Fitting an antibody to a YCII-related domain-containing protein

The target is a YCII-related domain-containing protein from Actinomycetes, and the binder is an antibody Fv, a heavy-chain variable domain paired with a light-chain one. Residues are numbered sequentially along each chain as shown.

Target: MTAPSLPHNDTVFVLTVTYNAPLKRVDELLQAHRDWLDSHFSSGLFLASGPRVPRTGGVILARAADRADVEALILTDPFVLGGVAYYDIVQFHPTRGPFAEPLVTGATVEQA

Starting design: VH: QVQLVQSGAEVKKPGASVKVSCKASGYTSEAYRMTWVRQAPGQGLEWMGWILDVNGKTNYAQRLQGRVTMTTDTSTSTAYMELRSLRSDDTAVYYCAREKIPLTPSDLPLLPPWGQGTLVTVSS VL: DIQMTQSPSSLSASVGDRVTITCRASQSIEKFLNWYQQKPGKAPKLLISAASTLLSGVPSRFSGSGSGTDFTLTISSLQPDDFATYYCQQTDDDPPTFGQGTKLEIK

Here is the predicted structure of the unmutated complex.
Amino acid sequence: MTAPSLPHNDTVFVLTVTYNAPLKRVDELLQAHRDWLDSHFSSGLFLASGPRVPRTGGVILARAADRADVEALILTDPFVLGGVAYYDIVQFHPTRGPFAEPLVTGATVEQA
Amino acid sequence: QVQLVQSGAEVKKPGASVKVSCKASGYTSEAYRMTWVRQAPGQGLEWMGWILDVNGKTNYAQRLQGRVTMTTDTSTSTAYMELRSLRSDDTAVYYCAREKIPLTPSDLPLLPPWGQGTLVTVSS
Amino acid sequence: DIQMTQSPSSLSASVGDRVTITCRASQSIEKFLNWYQQKPGKAPKLLISAASTLLSGVPSRFSGSGSGTDFTLTISSLQPDDFATYYCQQTDDDPPTFGQGTKLEIK
């Protein structure tokens, strides 16, 4: 199965991961989750991710055609399949700041 | 809105197998986890395990490992639980419960539907 | 396996009473505890998850509290529809074991 192609669009998704299980169960799936993240970084679907502070979950920034594509992607996350986390999805238009254009185009921010 | 209908009661002899079905109606396109729980007459509830419909992964109670098989058939929206090498202490009502895999649980959790139960009686 | 002990095993109460049912785990389960209601001949119904989260459609007279090893289900003003058997279930560790149940009967 191939990942969907990234369309050109001006929106980004903020994916907030919240743990719904003991951290020991989360930790058992953590490497699989990271491998899943890495595959989507490689395809360009995921732009950045990191753990929340305090450790209650994580955040992923993603580019996708629409919410349905993001929902399909989330269903393959080992955390979701393992029953240890759920997502909240916010879509926004990055219109201000030095990272607004790179977020929607995938271009590396160059030193001015 | 999803309703679960289980197969009818069964009477079995020790050593036989039983396969209980749990058919979903209504909205069936969502990914789900089907959990099986049993209840011996006059007794409490015992978790048996679950199966994920998306990839067929299972998680069985260790006490049942090797005797239980859970499967799904997405084309018919039906989950199955098979218990082999039946013993008299397997006499119970067997329930299925369907948990939608949450994508955006910012609202209050929804009540997961349960099947009506299937009585399996194991007697010599 | 984590043992879940409910208290009392049965009780009688009248409509309008405040009822409390307790559940104790054999080791800390943090907040990972569910409460179920079961009426005779019916499947169990989930009322509360994560010790205190009330599921949608469950009347607000039901509440849950506790963490660690000691948990309480409270019905603030008992209604006729509440006469049932109540079970706690821990979801901290596999297998997710149930308490033995508390039968709530009309007085």

The starting design sits against a patch of the target made of a helix ending around Leu81, the strand from Ala85 to Asp88, and the loop around Pro22. Heavy-chain Ala31 and Ile101 pack on the target's Leu75, and heavy-chain Leu52 packs on its Leu81. Heavy-chain Leu103 pairs backbone to backbone with the target's Tyr87, while Pro102 and Pro105 lie on its Tyr86. On the light chain, Phe32 covers the target's Ala21 and Pro22, and Asp92 and Asp94 form salt bridges with its Lys24 and Arg25. Every structure and every effect on binding described here is a model's reasonable guess, not a laboratory measurement. Each mutant is compared with the working design, meaning the best one so far.

The first mutant carries four mutations: phenylalanine in place of heavy-chain Leu52, threonine in place of heavy-chain Ile101, glycine in place of heavy-chain Ser106, and phenylalanine in place of light-chain Asp93. Together they are predicted to impair binding, and the working design stays as it was. Leu52 and Ile101 had packed on the target's Leu81 and Leu75, Asp93 had only light contact with Lys24 and Arg25, and Ser106 had none that lasted. The mutant is not placed reliably on the target, so its new contacts cannot be read, nor can the blame be divided.

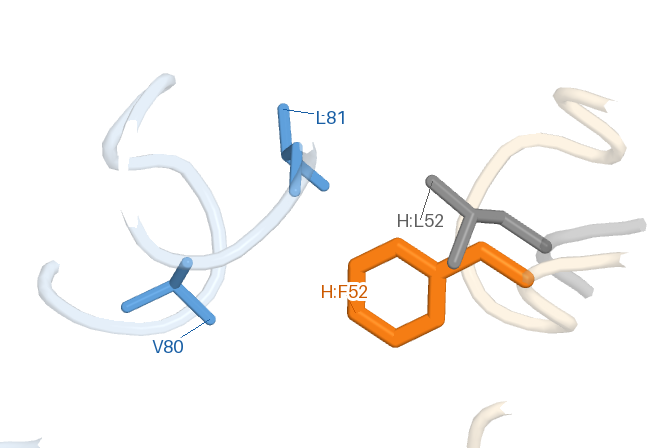
Heavy-chain Leu52 (gray) and the phenylalanine replacing it (orange), with the target's Val80 and Leu81 in blue. Here and below, any dashes link polar atoms that lie close in one sampled model; only those that persist from model to model count as bonds in the text.

Next comes a single mutation, valine in place of light-chain Phe32. It is computed to be unfavorable and is not kept. Phe32 lies over the target's Ala21 and Pro22; the valine mutant has no dependable placement. A likely reason is that valine, smaller and without a ring, covers less of this nonpolar loop.

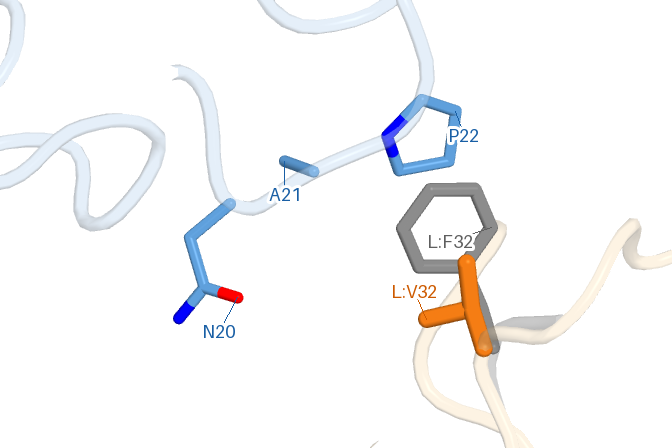
Light-chain Phe32 and its valine replacement near the target's Asn20, Ala21 and Pro22.

Another mutant has proline in place of heavy-chain Thr104. This too is predicted to impair binding, so threonine remains. Thr104 packs on the target's Ile89, and once it is changed the model loses confidence in how the antibody docks. Proline restricts the backbone, which may disturb the loop here, though the contacts cannot confirm it.

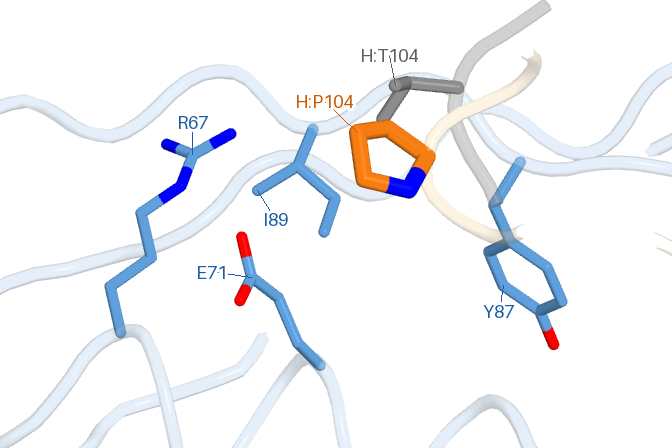
Heavy-chain Thr104 and its proline replacement, with the target's Arg67, Glu71, Tyr87 and Ile89.

Heavy-chain position 52 is now tested alone, with tyrosine in place of Leu52. The mutation is computed to be unfavorable, and the working design keeps its leucine. That leucine packs on the target's Leu81, whereas the tyrosine mutant cannot be docked with confidence. Tyrosine is bulkier and carries a polar hydroxyl, either of which may suit this leucine contact poorly.

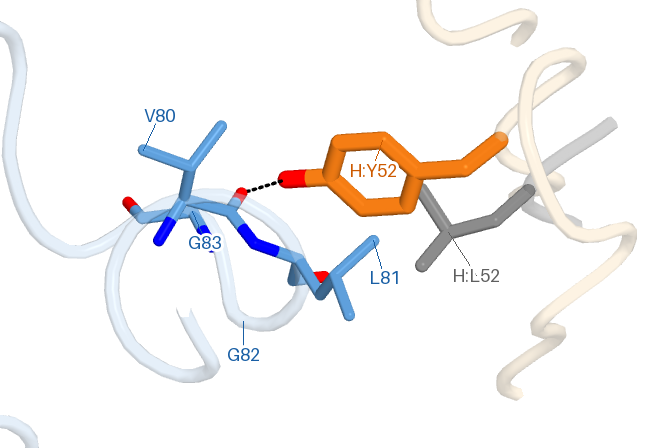
Heavy-chain Leu52 and its tyrosine replacement, with the target's Val80, Leu81, Gly82 and Gly83.

On the light chain, tyrosine takes the place of Asp92. This mutant is predicted to improve binding and becomes the working design. Asp92 packed on the target's Pro22, formed a salt bridge with Lys24, and made a backbone hydrogen bond to Arg25. Tyr92 gives up both polar links but packs on Pro22 and Lys24 together. The broad aromatic surface probably more than repays the lost charge pairing.

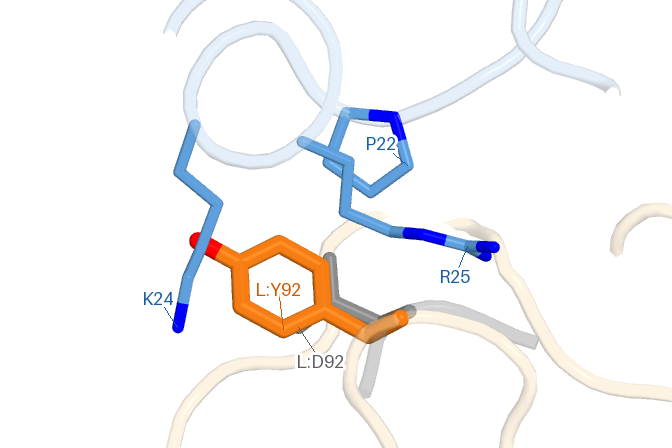
Light-chain Asp92 and its tyrosine replacement, with the target's Pro22, Lys24 and Arg25.

Valine in place of heavy-chain Leu52 is computed to leave binding about the same, and leucine is retained. Contact with the target's Leu81 thins from firm packing to a light touch. Valine is smaller but still nonpolar, which may be why the loss costs so little.

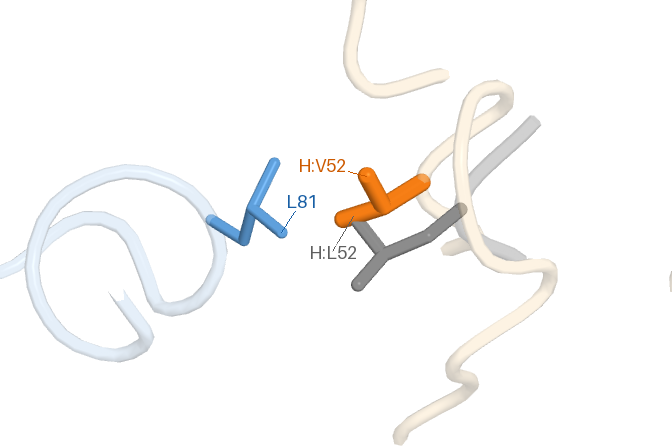
Heavy-chain Leu52 and its valine replacement beside the target's Leu81.

Two mutations then arrive together in the third heavy-chain loop: isoleucine in place of Leu103 and arginine in place of Pro105. The pair is predicted to improve binding, and both enter the working design. Ile103 keeps the backbone pairing with the target's Tyr87 but packs only on Ile74, where leucine also reached Glu71 and Leu75. Arg105 still packs on Tyr86 and adds a salt bridge with Asp88 and a backbone pairing with Tyr87. The new charge pair is the likelier source of the gain, but the two were not separated.

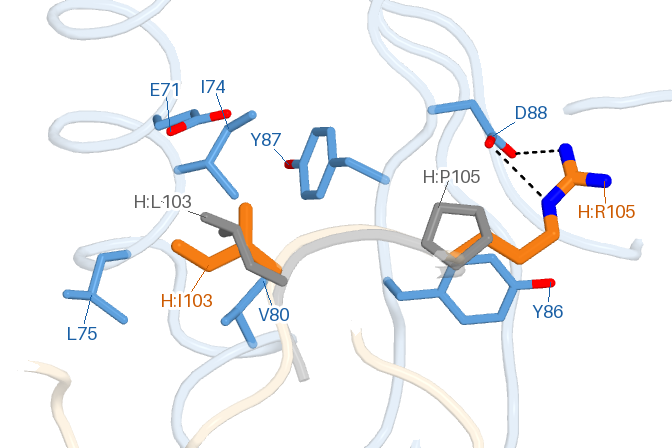
Heavy-chain Leu103 and Pro105 with their isoleucine and arginine replacements, near the target's Glu71, Ile74, Leu75, Val80, Tyr86, Tyr87 and Asp88.

The following mutant has tyrosine in place of heavy-chain Ile103, tyrosine in place of light-chain Phe32, and glutamate in place of light-chain Asp93. It is computed to be unfavorable, and none of the three is adopted. Yet the contacts look richer: Tyr103 packs on the target's Glu71, Ile74, Leu75 and Val80, Tyr32 adds a hydrogen bond to the backbone of Ala21, and Glu93 keeps the salt bridge with Lys24. The one visible loss is heavy-chain Ala31's packing on Leu75. These contacts do not explain the result.

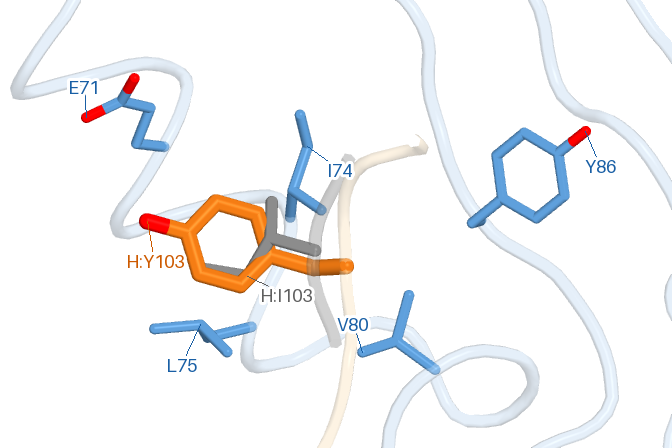
Heavy-chain Ile103 and its tyrosine replacement, with the target's Glu71, Ile74, Leu75, Val80 and Tyr86.

A four-part mutant places aspartate at heavy-chain Leu52, glycine at heavy-chain Val54, glutamine at heavy-chain Thr104, and aspartate at light-chain Phe32. It is predicted to impair binding severely, and the working design is unchanged. Leu52 and Val54 lightly touched the target's Leu81, Thr104 packed on Tyr87 and Ile89, and Phe32 covered Ala21 and Pro22. No trustworthy docking remains to compare. Putting charge at two nonpolar contacts is a plausible cause, though no single mutation can be singled out.

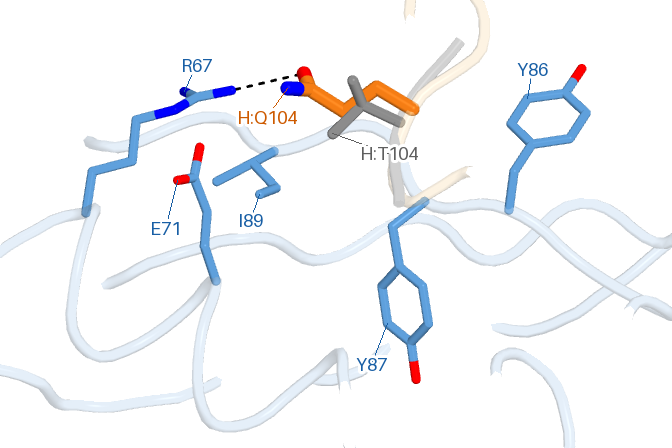
Heavy-chain Thr104 and its glutamine replacement, with the target's Arg67, Glu71, Tyr86, Tyr87 and Ile89.

Two heavy-chain mutations follow, tryptophan in place of Arg33 and arginine in place of Leu108. The combination is computed to be unfavorable and is set aside. Arg33 had a side-chain hydrogen bond to the backbone of the target's Leu81; Trp33 packs on Gly83 instead. Leu108 had packed on Tyr86, but Arg108 finds no lasting contact, and Arg105's salt bridge with Asp88 also disappears. Losing polar and nonpolar contacts at once may account for the drop.

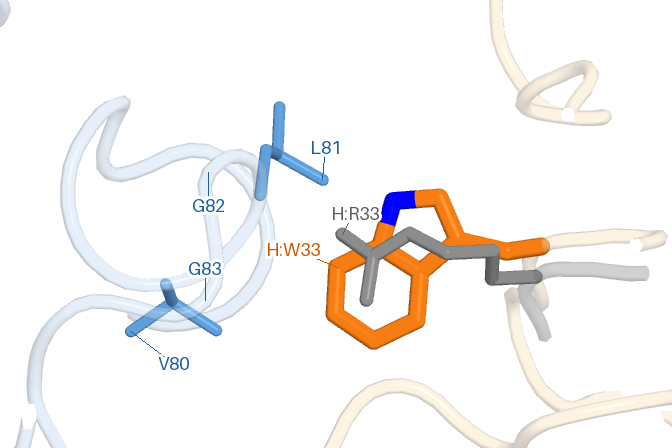
Heavy-chain Arg33 and its tryptophan replacement, with the target's Val80, Leu81, Gly82 and Gly83.

Serine in place of heavy-chain Arg33 examines that position by itself. It is predicted to impair binding, so arginine stays. The hydrogen bond to the backbone of the target's Leu81 is gone, and Ser33 makes no steady contact, although light-chain Asp93 now packs on Lys24. Serine is probably too short to replace arginine's reach.

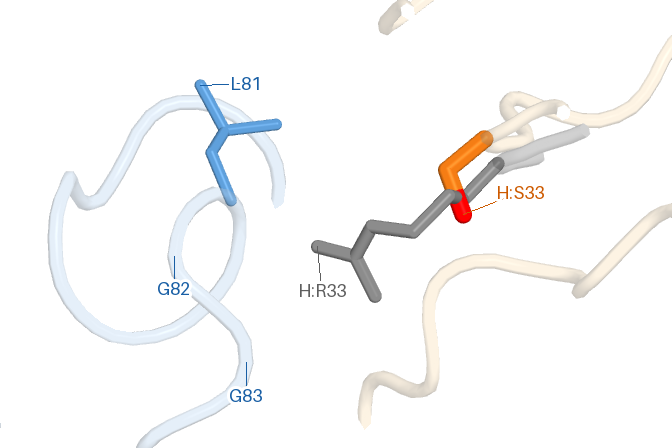
Heavy-chain Arg33 and its serine replacement, with the target's Leu81, Gly82 and Gly83.

With valine in place of heavy-chain Thr104, binding is computed to be essentially unchanged, and threonine is kept. Thr104 packs on the target's Tyr87 and Ile89; Val104 holds on to Ile89 alone. The two side chains are close in size, which may explain the even result.

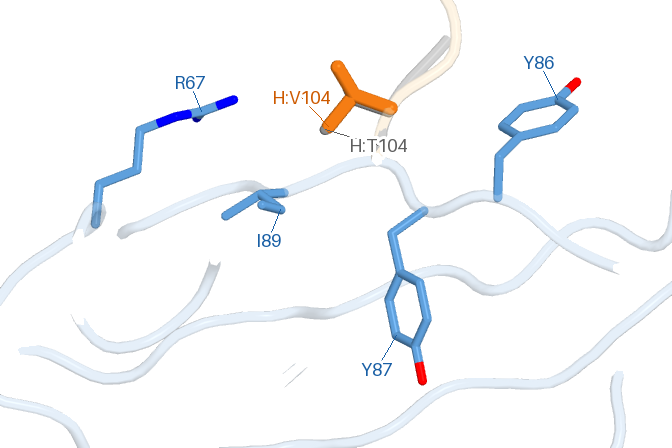
Heavy-chain Thr104 and its valine replacement, with the target's Arg67, Tyr86, Tyr87 and Ile89.

The next mutant combines asparagine in place of heavy-chain Asp53, isoleucine in place of heavy-chain Pro102, isoleucine in place of heavy-chain Leu111, and valine in place of light-chain Leu33. It is predicted to improve binding, and all four join the working design. Only position 102 touches the target: proline grazed Val80 and Ala85, and isoleucine grazes these and Tyr86. So small a change does not clearly explain the gain, and the other three may contribute indirectly.

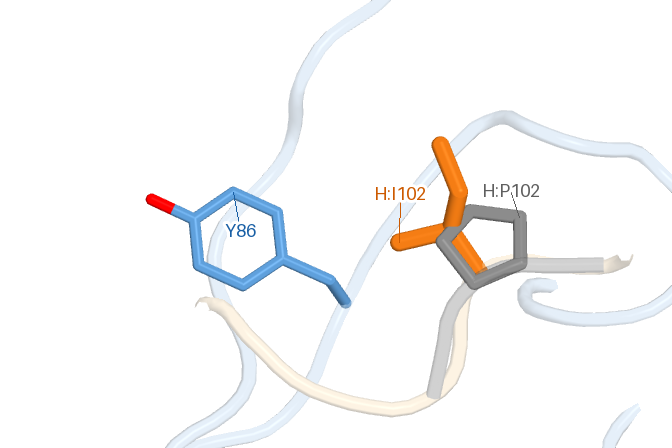
Heavy-chain Pro102 and its isoleucine replacement near the target's Tyr86.

Three mutations come next: asparagine in place of heavy-chain Arg105, glutamate in place of light-chain Tyr92, and glycine in place of light-chain Asp93. The mutant is computed to be unfavorable and is not adopted. The antibody settles in a different pose. Arg105 had packed on and hydrogen-bonded to the target's Tyr86 and bridged to Asp88, while Asn105 only grazes Asp88 and Ile89. Glu92 and Gly93 merely brush Pro22, where Tyr92 had packed on Pro22 and Lys24 and Asp93 had paired with Lys24. Loss of both charge pairs probably matters, but the shares are unknown.

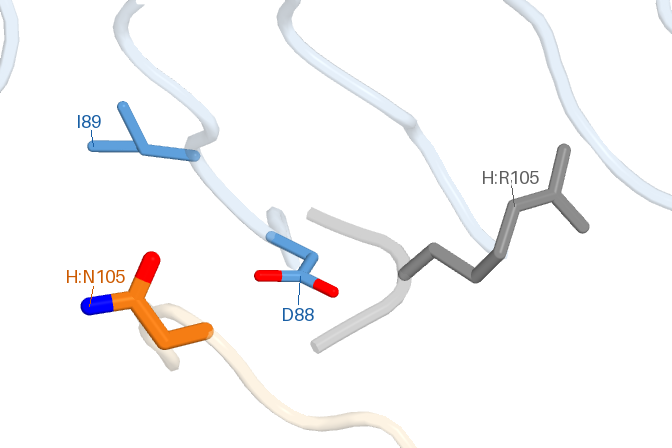
Heavy-chain Arg105 and its asparagine replacement near the target's Asp88 and Ile89.

Another triple mutant has valine in place of heavy-chain Ala31, valine in place of heavy-chain Ile103, and methionine in place of light-chain Leu55. It is predicted to improve binding, and all three are carried forward. Val31 packs on the target's Leu75 as alanine did. Val103 also packs there, giving up Ile74 but keeping the backbone pairing with Tyr87; Met55 has no steady contact. Elsewhere, Arg33 bonds to the backbone of Gly82, Ile102 packs on Tyr86 and Phe32 gains Asn20, while Ile101 leaves Leu75. The gain may come from these small shifts together, and cannot be assigned to one mutation.

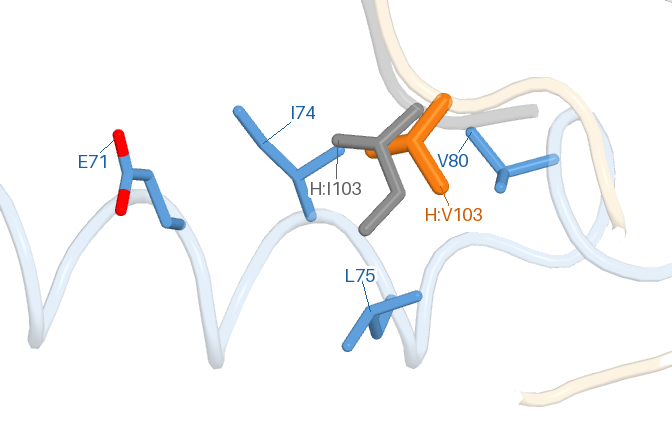
Heavy-chain Ile103 and its valine replacement, with the target's Glu71, Ile74, Leu75 and Val80.

The last mutant changes three heavy-chain residues: proline in place of Ile101, proline in place of Ile102, and arginine in place of Thr104. It is computed to be strongly unfavorable, and the working design stands. Firm packing of Ile101 on the target's Val80 and of Ile102 on Tyr86 weakens to grazing contact. Arg104 gains a salt bridge with Glu71 and packs on Tyr87 and Ile89, but it also lies near the like-charged Arg67. The two prolines may stiffen the loop unhelpfully, though the three effects cannot be separated.

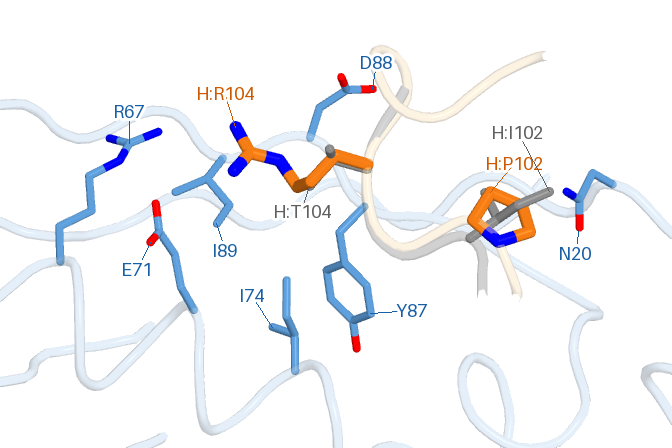
Heavy-chain Ile102 and Thr104 with their proline and arginine replacements, near the target's Asn20, Arg67, Glu71, Ile74, Tyr87, Asp88 and Ile89.

The best design is therefore the one that gained Val31, Val103 and Met55. It is predicted to bind far better than the starting design, with a confidently modelled interface.

Final design: VH: QVQLVQSGAEVKKPGASVKVSCKASGYTSEVYRMTWVRQAPGQGLEWMGWILNVNGKTNYAQRLQGRVTMTTDTSTSTAYMELRSLRSDDTAVYYCAREKIIVTRSDLPLIPPWGQGTLVTVSS VL: DIQMTQSPSSLSASVGDRVTITCRASQSIEKFVNWYQQKPGKAPKLLISAASTLMSGVPSRFSGSGSGTDFTLTISSLQPDDFATYYCQQTYDDPPTFGQGTKLEIK

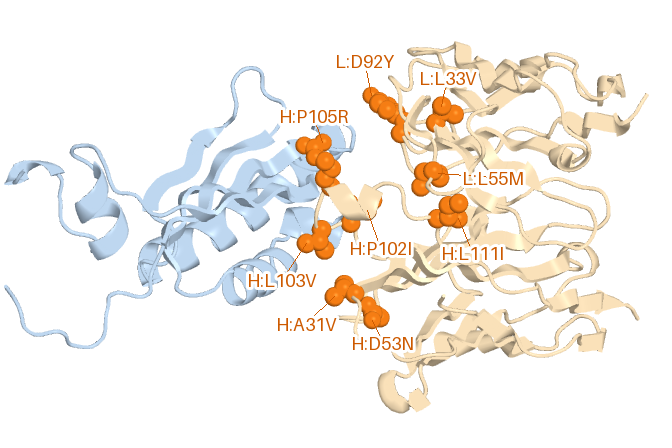
The whole final complex, with the target in pale blue, the binder in pale orange, and the side chains that differ from the start as orange spheres.

What, then, does this target want from a binder? For its helix and the turn after it, the predictions favor modest nonpolar side chains on the heavy chain: valine at 31, leucine or valine at 52, and valine at 103. Tyrosine at 52 is disfavored on its own; phenylalanine there, and tyrosine at 103, fared poorly only in combinations. Arginine at heavy-chain 33 is worth keeping for its bond to the target's backbone, since serine alone is predicted to be worse. Along the strand, isoleucine at 102 and arginine at 105 belong to favored combinations, the latter pairing with the target's Asp88. Position 104 accepts threonine or valine but not proline. At the loop around the target's Pro22, the light chain does best with phenylalanine at 32 and tyrosine at 92, both aromatic, while aspartate at 93 and 94 answers the positive charges of Lys24 and Arg25. The predictions advise against shrinking Phe32 to valine. They also give reason, less firmly because the mutations came together, to avoid charge at heavy-chain 52 or light-chain 32 and prolines at heavy-chain 101 and 102.